# A nanobody against a PPOX class F420-dependent oxidoreductase

An aspartate standing at the end of a pair of leucines is the most distinctive thing about this site: one negative charge beside a greasy strand, with proline-rich loops and a short helix close by. The target is a PPOX class F420-dependent oxidoreductase from an unclassified Streptomyces, and the binder is a nanobody. The structures are models, and changes in binding were judged by how a structure prediction model scored the interface, not at the bench.

Target sequence: MAAGRRHRRARTVFLGGGPFDRRNFATVATLNRDGGPQTSVVWIAREGDTVLFSTTAGRQKARNLARDPRVSLTVFDTANPYRSVDIRGTVELLDDPERSLPRTLSQKYLGEDPPAEPEEVLRLIVRVTPRKVTGFSV

Starting nanobody sequence: QVQLVESGGGLVQPGGSLRLSCVASGFTLSDYTMNWFRQAPGKEREFVAGVRPGKNTTYYADSVKGRFTVSRDDAKNTVYLQMNSLKPEDTGVYYCKRLDLKTLETLWGQGTQVTVSS

Folding the sequences together gives this model.
């Protein structure tokens, strides 16, 4: 396959076997109040045509997304690091009072349940709806 | 003054029913996720049921599925928890919680006692 950046439809990138279906780390970019970008690394899961990650309400990315739902994600395939997918999209925040998503992600990435968290910690599901998807493969 | 007030708790025999109410004052319910939590003596507070704004999607802890029903009446600014087939393990203080997904702030009520005992 020729090297280079290729634009792909959101539906295409969610076909099975892609970087979002494997145990790859995603870099998430959110917007600070001053418009500056902030990045962090998250575990991800695919839900149909959306991508999910978990965060707590006290994290900067959560405050950013509550204010401005625009998000950018990049994931590359550790099995083939020249294969990557970029998503620009919007976020819907949902509460996760049973901590179901951290459990799902910890089982996916580590094969075990996550450590217990204090009940006061507000866990959130971040659901990303892709608006523009691009890919790169060599 | 913004507050949540729970009512409808009481003493009931196993297999019985209770309906809890949570009345909101100082704000309108229609934009908020509303949850019920409970706390048994000596235990941590645990999630029971919730209802999201808009489509009013409901969701439940596994331990209460099929027995409890959460609903909301935005015209009365009230959230309800219908509890059927009550068991002794349902005993505890039941709290209503508002979650604001724009500010990530929560508001708790003061709770209502439910006791299931023969």

Residues are numbered sequentially along each chain, not by an antibody scheme. The aspartate is the target's D95, which follows L93 and L94 on the strand. Around it lie the target's P97, E98, P118, E119 and L122 in loops, L124 on another strand, and A62, R63, A66 and R67 on helices. In the starting model, the binder's N35 and Y59 hydrogen-bonded to D95, R52 lay against L94, and F37 and F47 covered P97. Three CDR3 leucines did the greasy work: L99 on D95 and L122, L101 on L93, and L104 among A57, A62, R63, A66 and L124.

## 1. L99->F

Given L99->F, in CDR3, the binder was predicted to bind the target worse than the starting design, the first incumbent. L99 had rested against the target's D95 and L122. The phenylalanine kept both contacts and reached L124 as well, while the binder's T106 newly met L122. More contact did not mean a better prediction, perhaps because the larger aromatic ring was harder to fit. The incumbent kept its leucine.

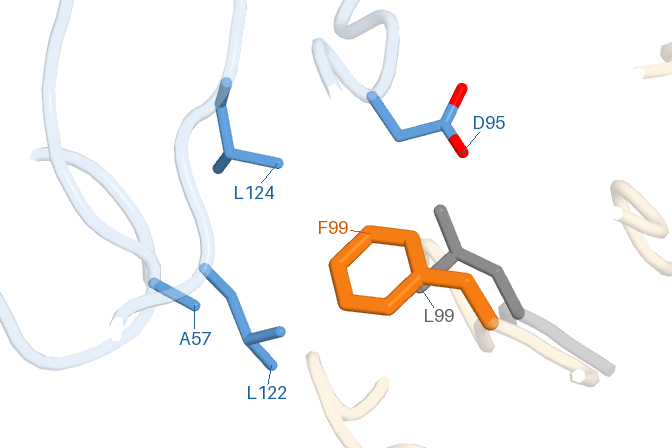
Close-up of L99->F, with the old side chain in gray, the new one in orange and the target's A57, D95, L122 and L124 in blue. These views use one predicted model apiece and draw its polar contacts as dashes; the text goes by what most predictions agree on, which may be fewer bonds.

## 2. L101->R

With L101->R included, also in CDR3, the binder was predicted to underperform the incumbent by a wide margin. L101 had sat against the target's L93, one greasy side chain on another. With arginine there, the model could not settle on a reliable placement, so no new contacts can be read. A plausible reason is that a charged side chain gains little beside a leucine and pays to give up water. L101 stayed.

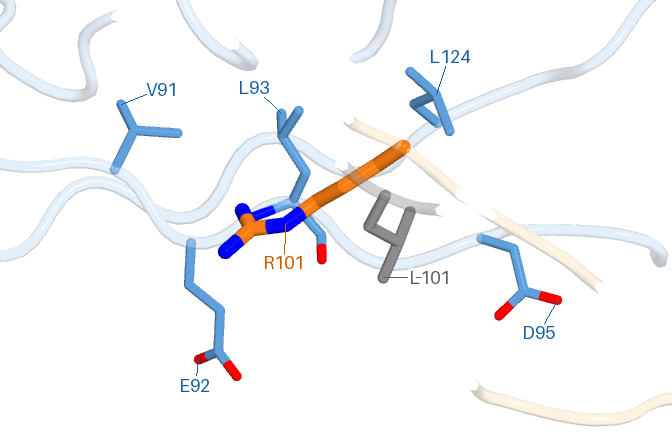
Close-up of L101->R, laid onto the earlier design's pose, with the target's V91, E92, L93, D95 and L124.

## 3. N35->H

Honestly, the N35->H mutant, changed in CDR1, looked like a step backward in the predictions. N35 had hydrogen-bonded to the target's D95. Histidine kept a hydrogen bond to D95 and added packing against it, so the local contacts looked richer, not poorer. The likeliest cost was size: histidine is bulkier than asparagine, and the extra volume may have strained the fit. The incumbent kept N35.

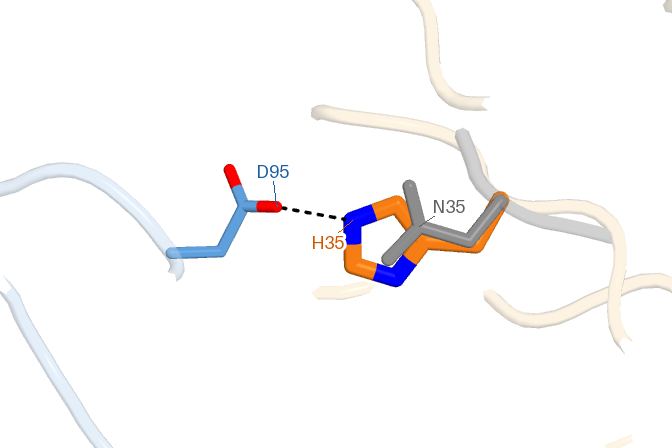
Close-up of N35->H, with the target's D95.

## 4. K102->Q

Swapping in K102->Q, in CDR3, was predicted to leave the binder a stronger binder of the target. The contacts offer little explanation. The lysine had only grazed the target's A66, and the glutamine did the same. The mutation removed a positive charge while keeping a polar side chain, but nothing in the modelled contacts shows why that should help. Q102 was carried forward, making this design the new incumbent.

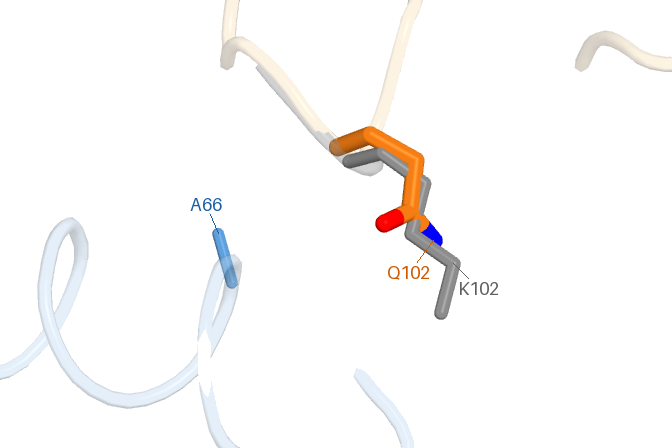
Close-up of K102->Q, with the target's A66.

## 5. T33->S, Y59->F and Q102->P

The design combining T33->S in CDR1, Y59->F in CDR2 and Q102->P in CDR3 was expected, compared with the incumbent, to bind the target much more weakly. S33 gained a hydrogen bond to the target's D95, which T33 had only skimmed. Y59, however, had both hydrogen-bonded to D95 and packed on D95 and P97; F59 held on to P97 alone. P102 still met A66 lightly, and the binder's R45 lost its salt bridge with the target's E119. Phenylalanine lacks tyrosine's hydroxyl, so the loss of polar contact with an acidic site probably contributed, though the three mutations cannot be separated. None was kept.

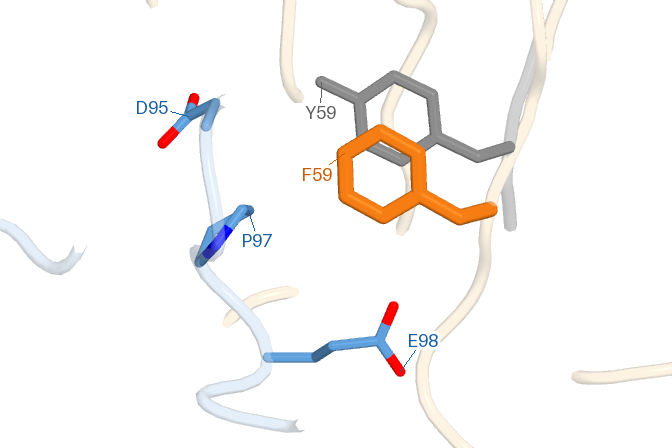
Close-up of Y59->F, with the target's D95, P97 and E98.

## 6. L104->Y

Given L104->Y, in CDR3, the binder was predicted to bind the target far worse. L104 was the most deeply engaged of the CDR3 leucines, touching the target's A57, A62, R63, A66 and L124. The tyrosine version gave no dependable placement, so what replaced those contacts is unknown. Tyrosine is larger and carries a polar hydroxyl, and the likely inference is that a space shaped around leucine did not accommodate it. L104 remained in the incumbent.

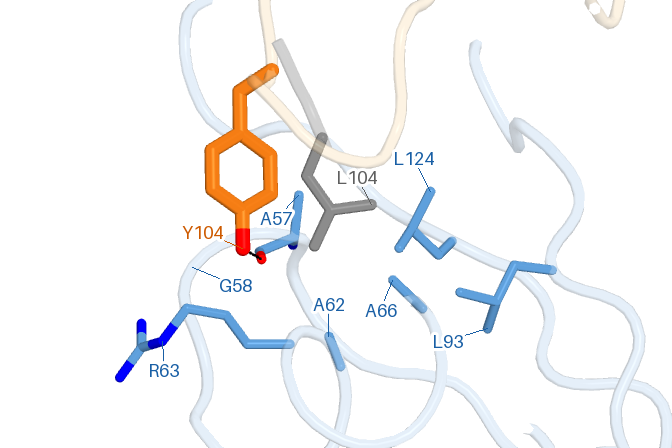
Close-up of L104->Y, with the target's A57, G58, A62, R63, A66, L93 and L124.

## 7. L104->I

With L104->I included, the binder was predicted to underperform the incumbent by a large margin. This is a subtle mutation: isoleucine has the same number of atoms as leucine and is just as greasy, but it branches closer to the backbone. Even so, the model lost its confidence in how the binder sat, and the contacts with A57, A62, R63, A66 and L124 could no longer be counted on. Since size and greasiness barely changed, side-chain shape probably mattered. The leucine stayed.

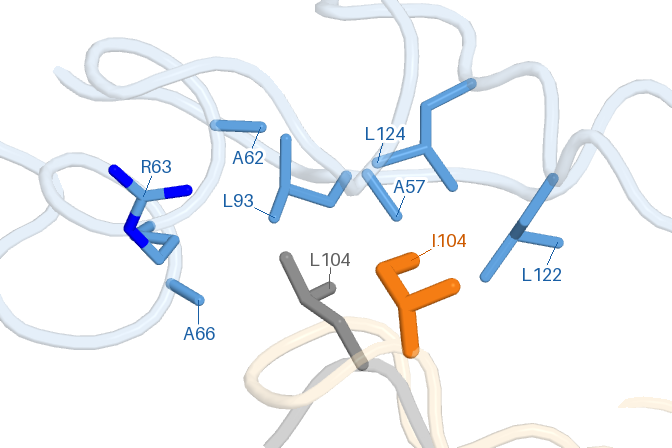
Close-up of L104->I, laid onto the earlier design's pose, with the target's A57, A62, R63, A66, L93, L122 and L124.

## 8. L104->P

Honestly, the L104->P mutant looked like a big step backward in the predictions. Proline is smaller than leucine and stiffens the backbone, so it could alter both the side chain that met the target's helix residues A62, R63 and A66 and the path of the loop carrying it. Which of these counted more cannot be said, because the modelled complex was too uncertain to read. The incumbent was unchanged.

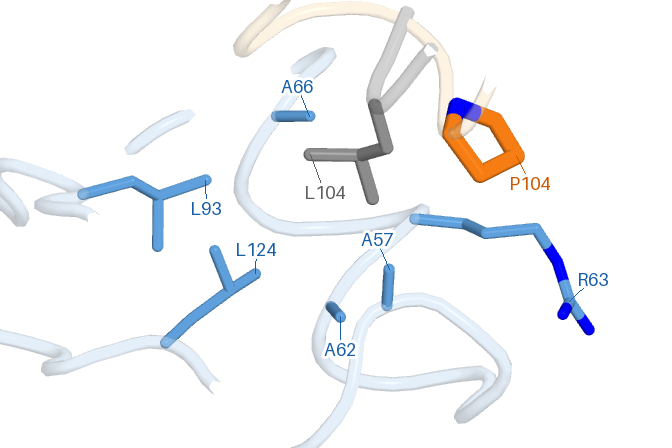
Close-up of L104->P, laid onto the earlier design's pose, with the target's A57, A62, R63, A66, L93 and L124.

## 9. L101->F

Swapping in L101->F was predicted to leave the binder a much weaker binder of the target. Here the greasy character facing the target's L93 was preserved, unlike in the arginine design, yet again no trustworthy arrangement emerged. Phenylalanine is bulkier and flat, so the probable lesson is that being greasy was not enough at this position; the side chain also had to fit. L101 stayed in place.

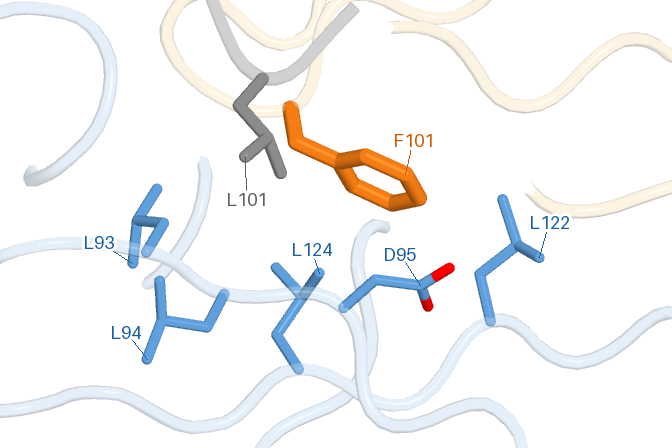
Close-up of L101->F, with the target's L93, L94, D95, L122 and L124.

## 10. L29->V, L99->I and Q102->K

The design combining L29->V in CDR1 with L99->I and Q102->K in CDR3 was expected, compared with the incumbent, to bind the target much more tightly. The contacts hardly account for it. Residue 29 had no steady contact with the target before or after. I99 kept the same partners as L99, D95 and L122. K102, a return to the starting lysine, brushed A66 and now R67, where two positive charges side by side offer no obvious benefit. The gain belongs to the trio, with no share assignable to any one mutation. All three were carried forward, so the new incumbent differed from the starting design only by V29 and I99.

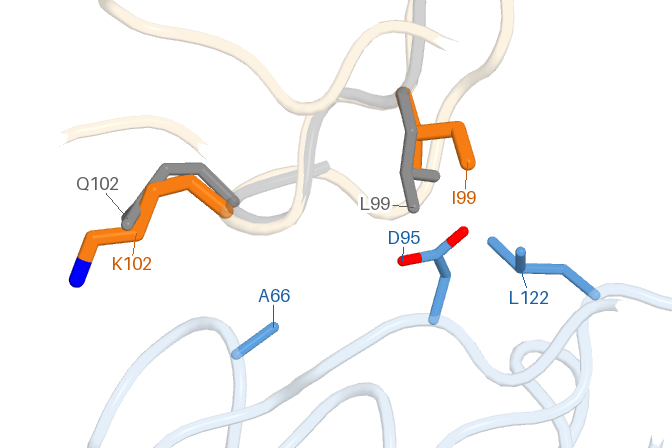
Close-up of L99->I and Q102->K, with the target's A66, D95 and L122.

## 11. L104->V

Given L104->V, the binder was predicted to bind the target far worse. In the incumbent, L104 packed on the target's A57, A62, R63 and A66; the valine kept only A57. Valine is one carbon shorter than leucine, so it probably could not reach the helix residues. This time the lost contacts were visible in the model, and they agree with the poor outcome. The incumbent kept L104.

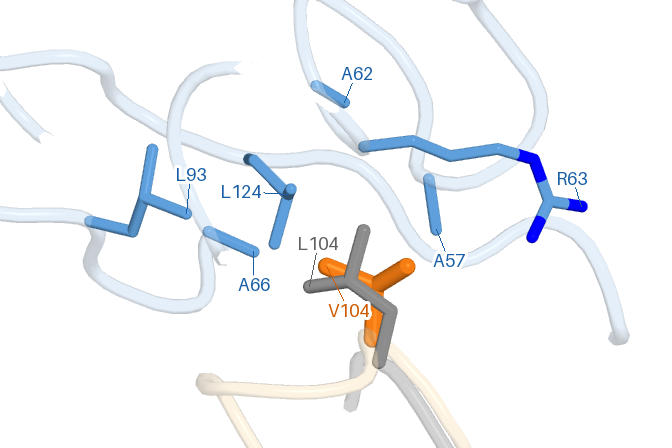
Close-up of L104->V, with the target's A57, A62, R63, A66, L93 and L124.

## 12. N35->L, L101->D and K102->Y

With N35->L, L101->D and K102->Y all included, the binder was predicted to underperform the incumbent by a wide margin. N35 had been in light contact with the target's D95 and P97, L101 had covered L93, and K102 had skirted A66 and R67. None of the replacements could be placed with confidence. Aspartate puts a negative charge where a greasy side chain had met a leucine, in a neighborhood that already holds D95, so it is a reasonable suspect. The other two mutations may have contributed as well. None was kept.

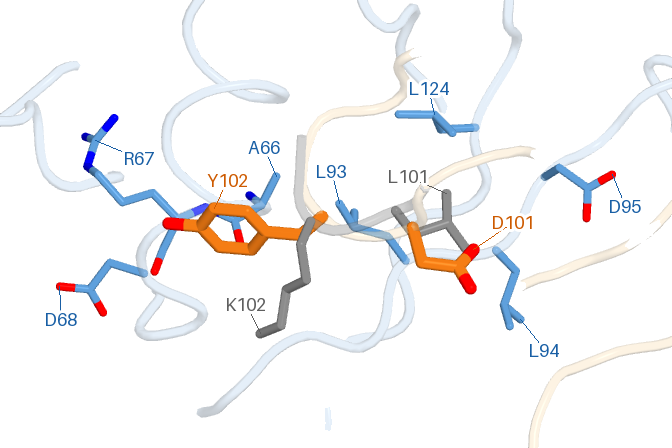
Close-up of L101->D and K102->Y, laid onto the earlier design's pose, with the target's A66, R67, D68, L93, L94, D95 and L124.

## 13. R52->N, Y59->F and K102->L

Honestly, the mutant carrying R52->N and Y59->F in CDR2 and K102->L in CDR3 looked like a large step backward in the predictions. In the incumbent, R52 packed on the target's L94 and formed a salt bridge with D95, while Y59 hydrogen-bonded to D95 and packed on D95 and P97. Asparagine has no charge to pair with D95, and phenylalanine has no hydroxyl to offer it. Weakened recognition of that aspartate is the likely reason, but the binding pose was unclear and K102->L changed alongside. The incumbent stood.

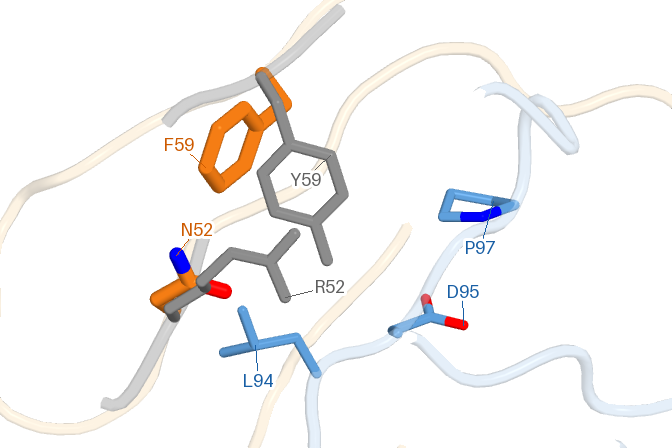
Close-up of Y59->F and R52->N, with the target's L94, D95 and P97.

## 14. T106->S

Swapping in T106->S, near the end of CDR3, was predicted to leave the binder a much weaker binder of the target. The mutation only trims a methyl group, and T106 had made no more than passing contact with the target's L122. With serine, the model offered no firm position for the binder. Losing a little greasy surface beside a leucine points in the right direction, but it does not explain so large a drop. T106 was retained.

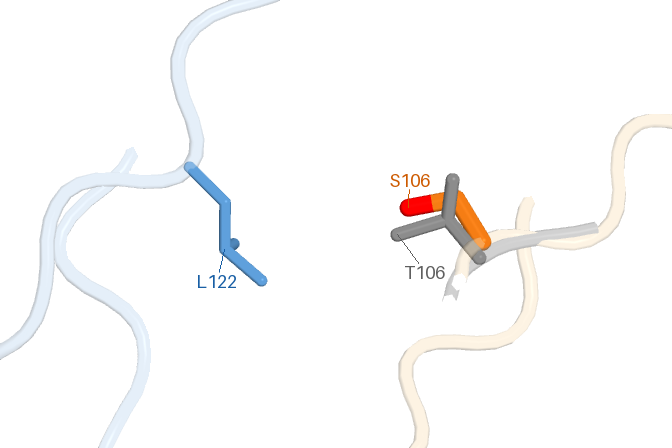
Close-up of T106->S, laid onto the earlier design's pose, with the target's L122.

## 15. N35->H

The N35->H design, now built on the newer incumbent, was expected to bind the target much more weakly than that incumbent. N35 had only lightly touched the target's D95 and P97. Histidine hydrogen-bonded to D95 and packed on both residues, yet the binder's L101 lost its contact with L93. The bulkier side chain may have gained its own contacts at the expense of CDR3, which would also suit the earlier result with this mutation. N35 stayed.

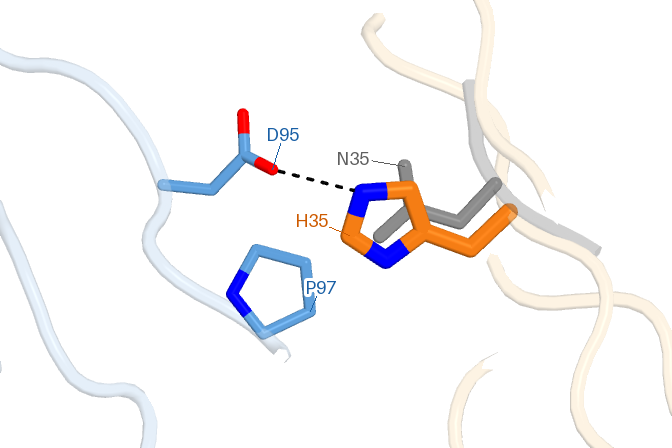
Close-up of N35->H, with the target's D95 and P97.

## 16. S30->L, T33->D and I99->L

Given S30->L and T33->D in CDR1 and I99->L in CDR3, the binder was predicted to bind the target far worse. L30, like S30, made no steady contact, and L99 met the same D95 and L122 as I99. D33, however, placed a negative charge close to the target's D95. The whole pose shifted, R52 lost its salt bridge with D95, and Y59 lost both its hydrogen bond to D95 and its packing there. Repulsion between the two aspartates is a likely contributor, though the other mutations cannot be cleared. None was adopted.

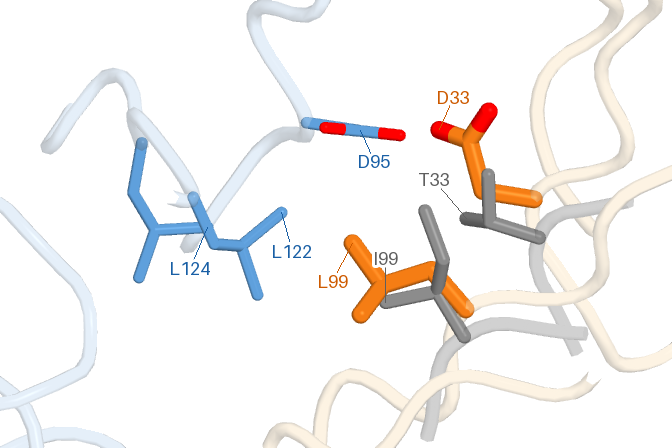
Close-up of I99->L and T33->D, with the target's D95, L122 and L124.

## The best design

The best design overall was the one from the tenth trial, carrying V29 and I99 on the starting sequence. It was predicted to bind far better than the starting design, with a confidently modelled interface.

Final nanobody sequence: QVQLVESGGGLVQPGGSLRLSCVASGFTVSDYTMNWFRQAPGKEREFVAGVRPGKNTTYYADSVKGRFTVSRDDAKNTVYLQMNSLKPEDTGVYYCKRIDLKTLETLWGQGTQVTVSS

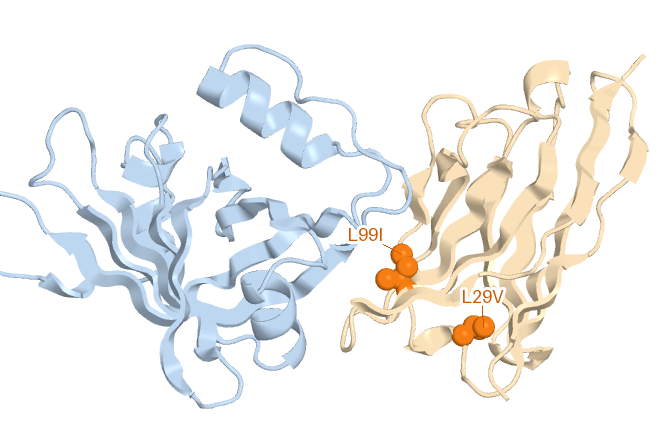
The whole final complex, with the target in pale blue, the binder in pale orange and the side chains that differ from the start as orange spheres.

## What this target wants from a binder

The predictions favored a greasy CDR3 held in place by polar contacts around D95. Position 104 was the strictest: leucine filled the space by A57 and the helix, and tyrosine, isoleucine, proline and valine each fell far short on their own. Position 101 also favored leucine against L93; arginine and phenylalanine failed singly, and aspartate failed in company.

Position 99 favored a greasy side chain of moderate size. Phenylalanine was worse, while isoleucine belonged to the best design, though its own effect was never isolated. Position 35 favored the compact asparagine, since histidine lost ground twice despite closer contact with D95.

Around D95, the predictions favored a positive charge at 52 and a tyrosine at 59. Every design that lost either did poorly, but always with other mutations present. A negative charge at 33 is best avoided, with the same caveat. R45, paired with E119, and F47, on P97 and E98, completed the final interface, where the binder's D62 still sat near the like-charged E98.

Two positions call for caution. At 102, glutamine helped alone, yet lysine returned within the best combination, so no simple rule holds. At 106, threonine was favored over serine for reasons the contacts do not reveal.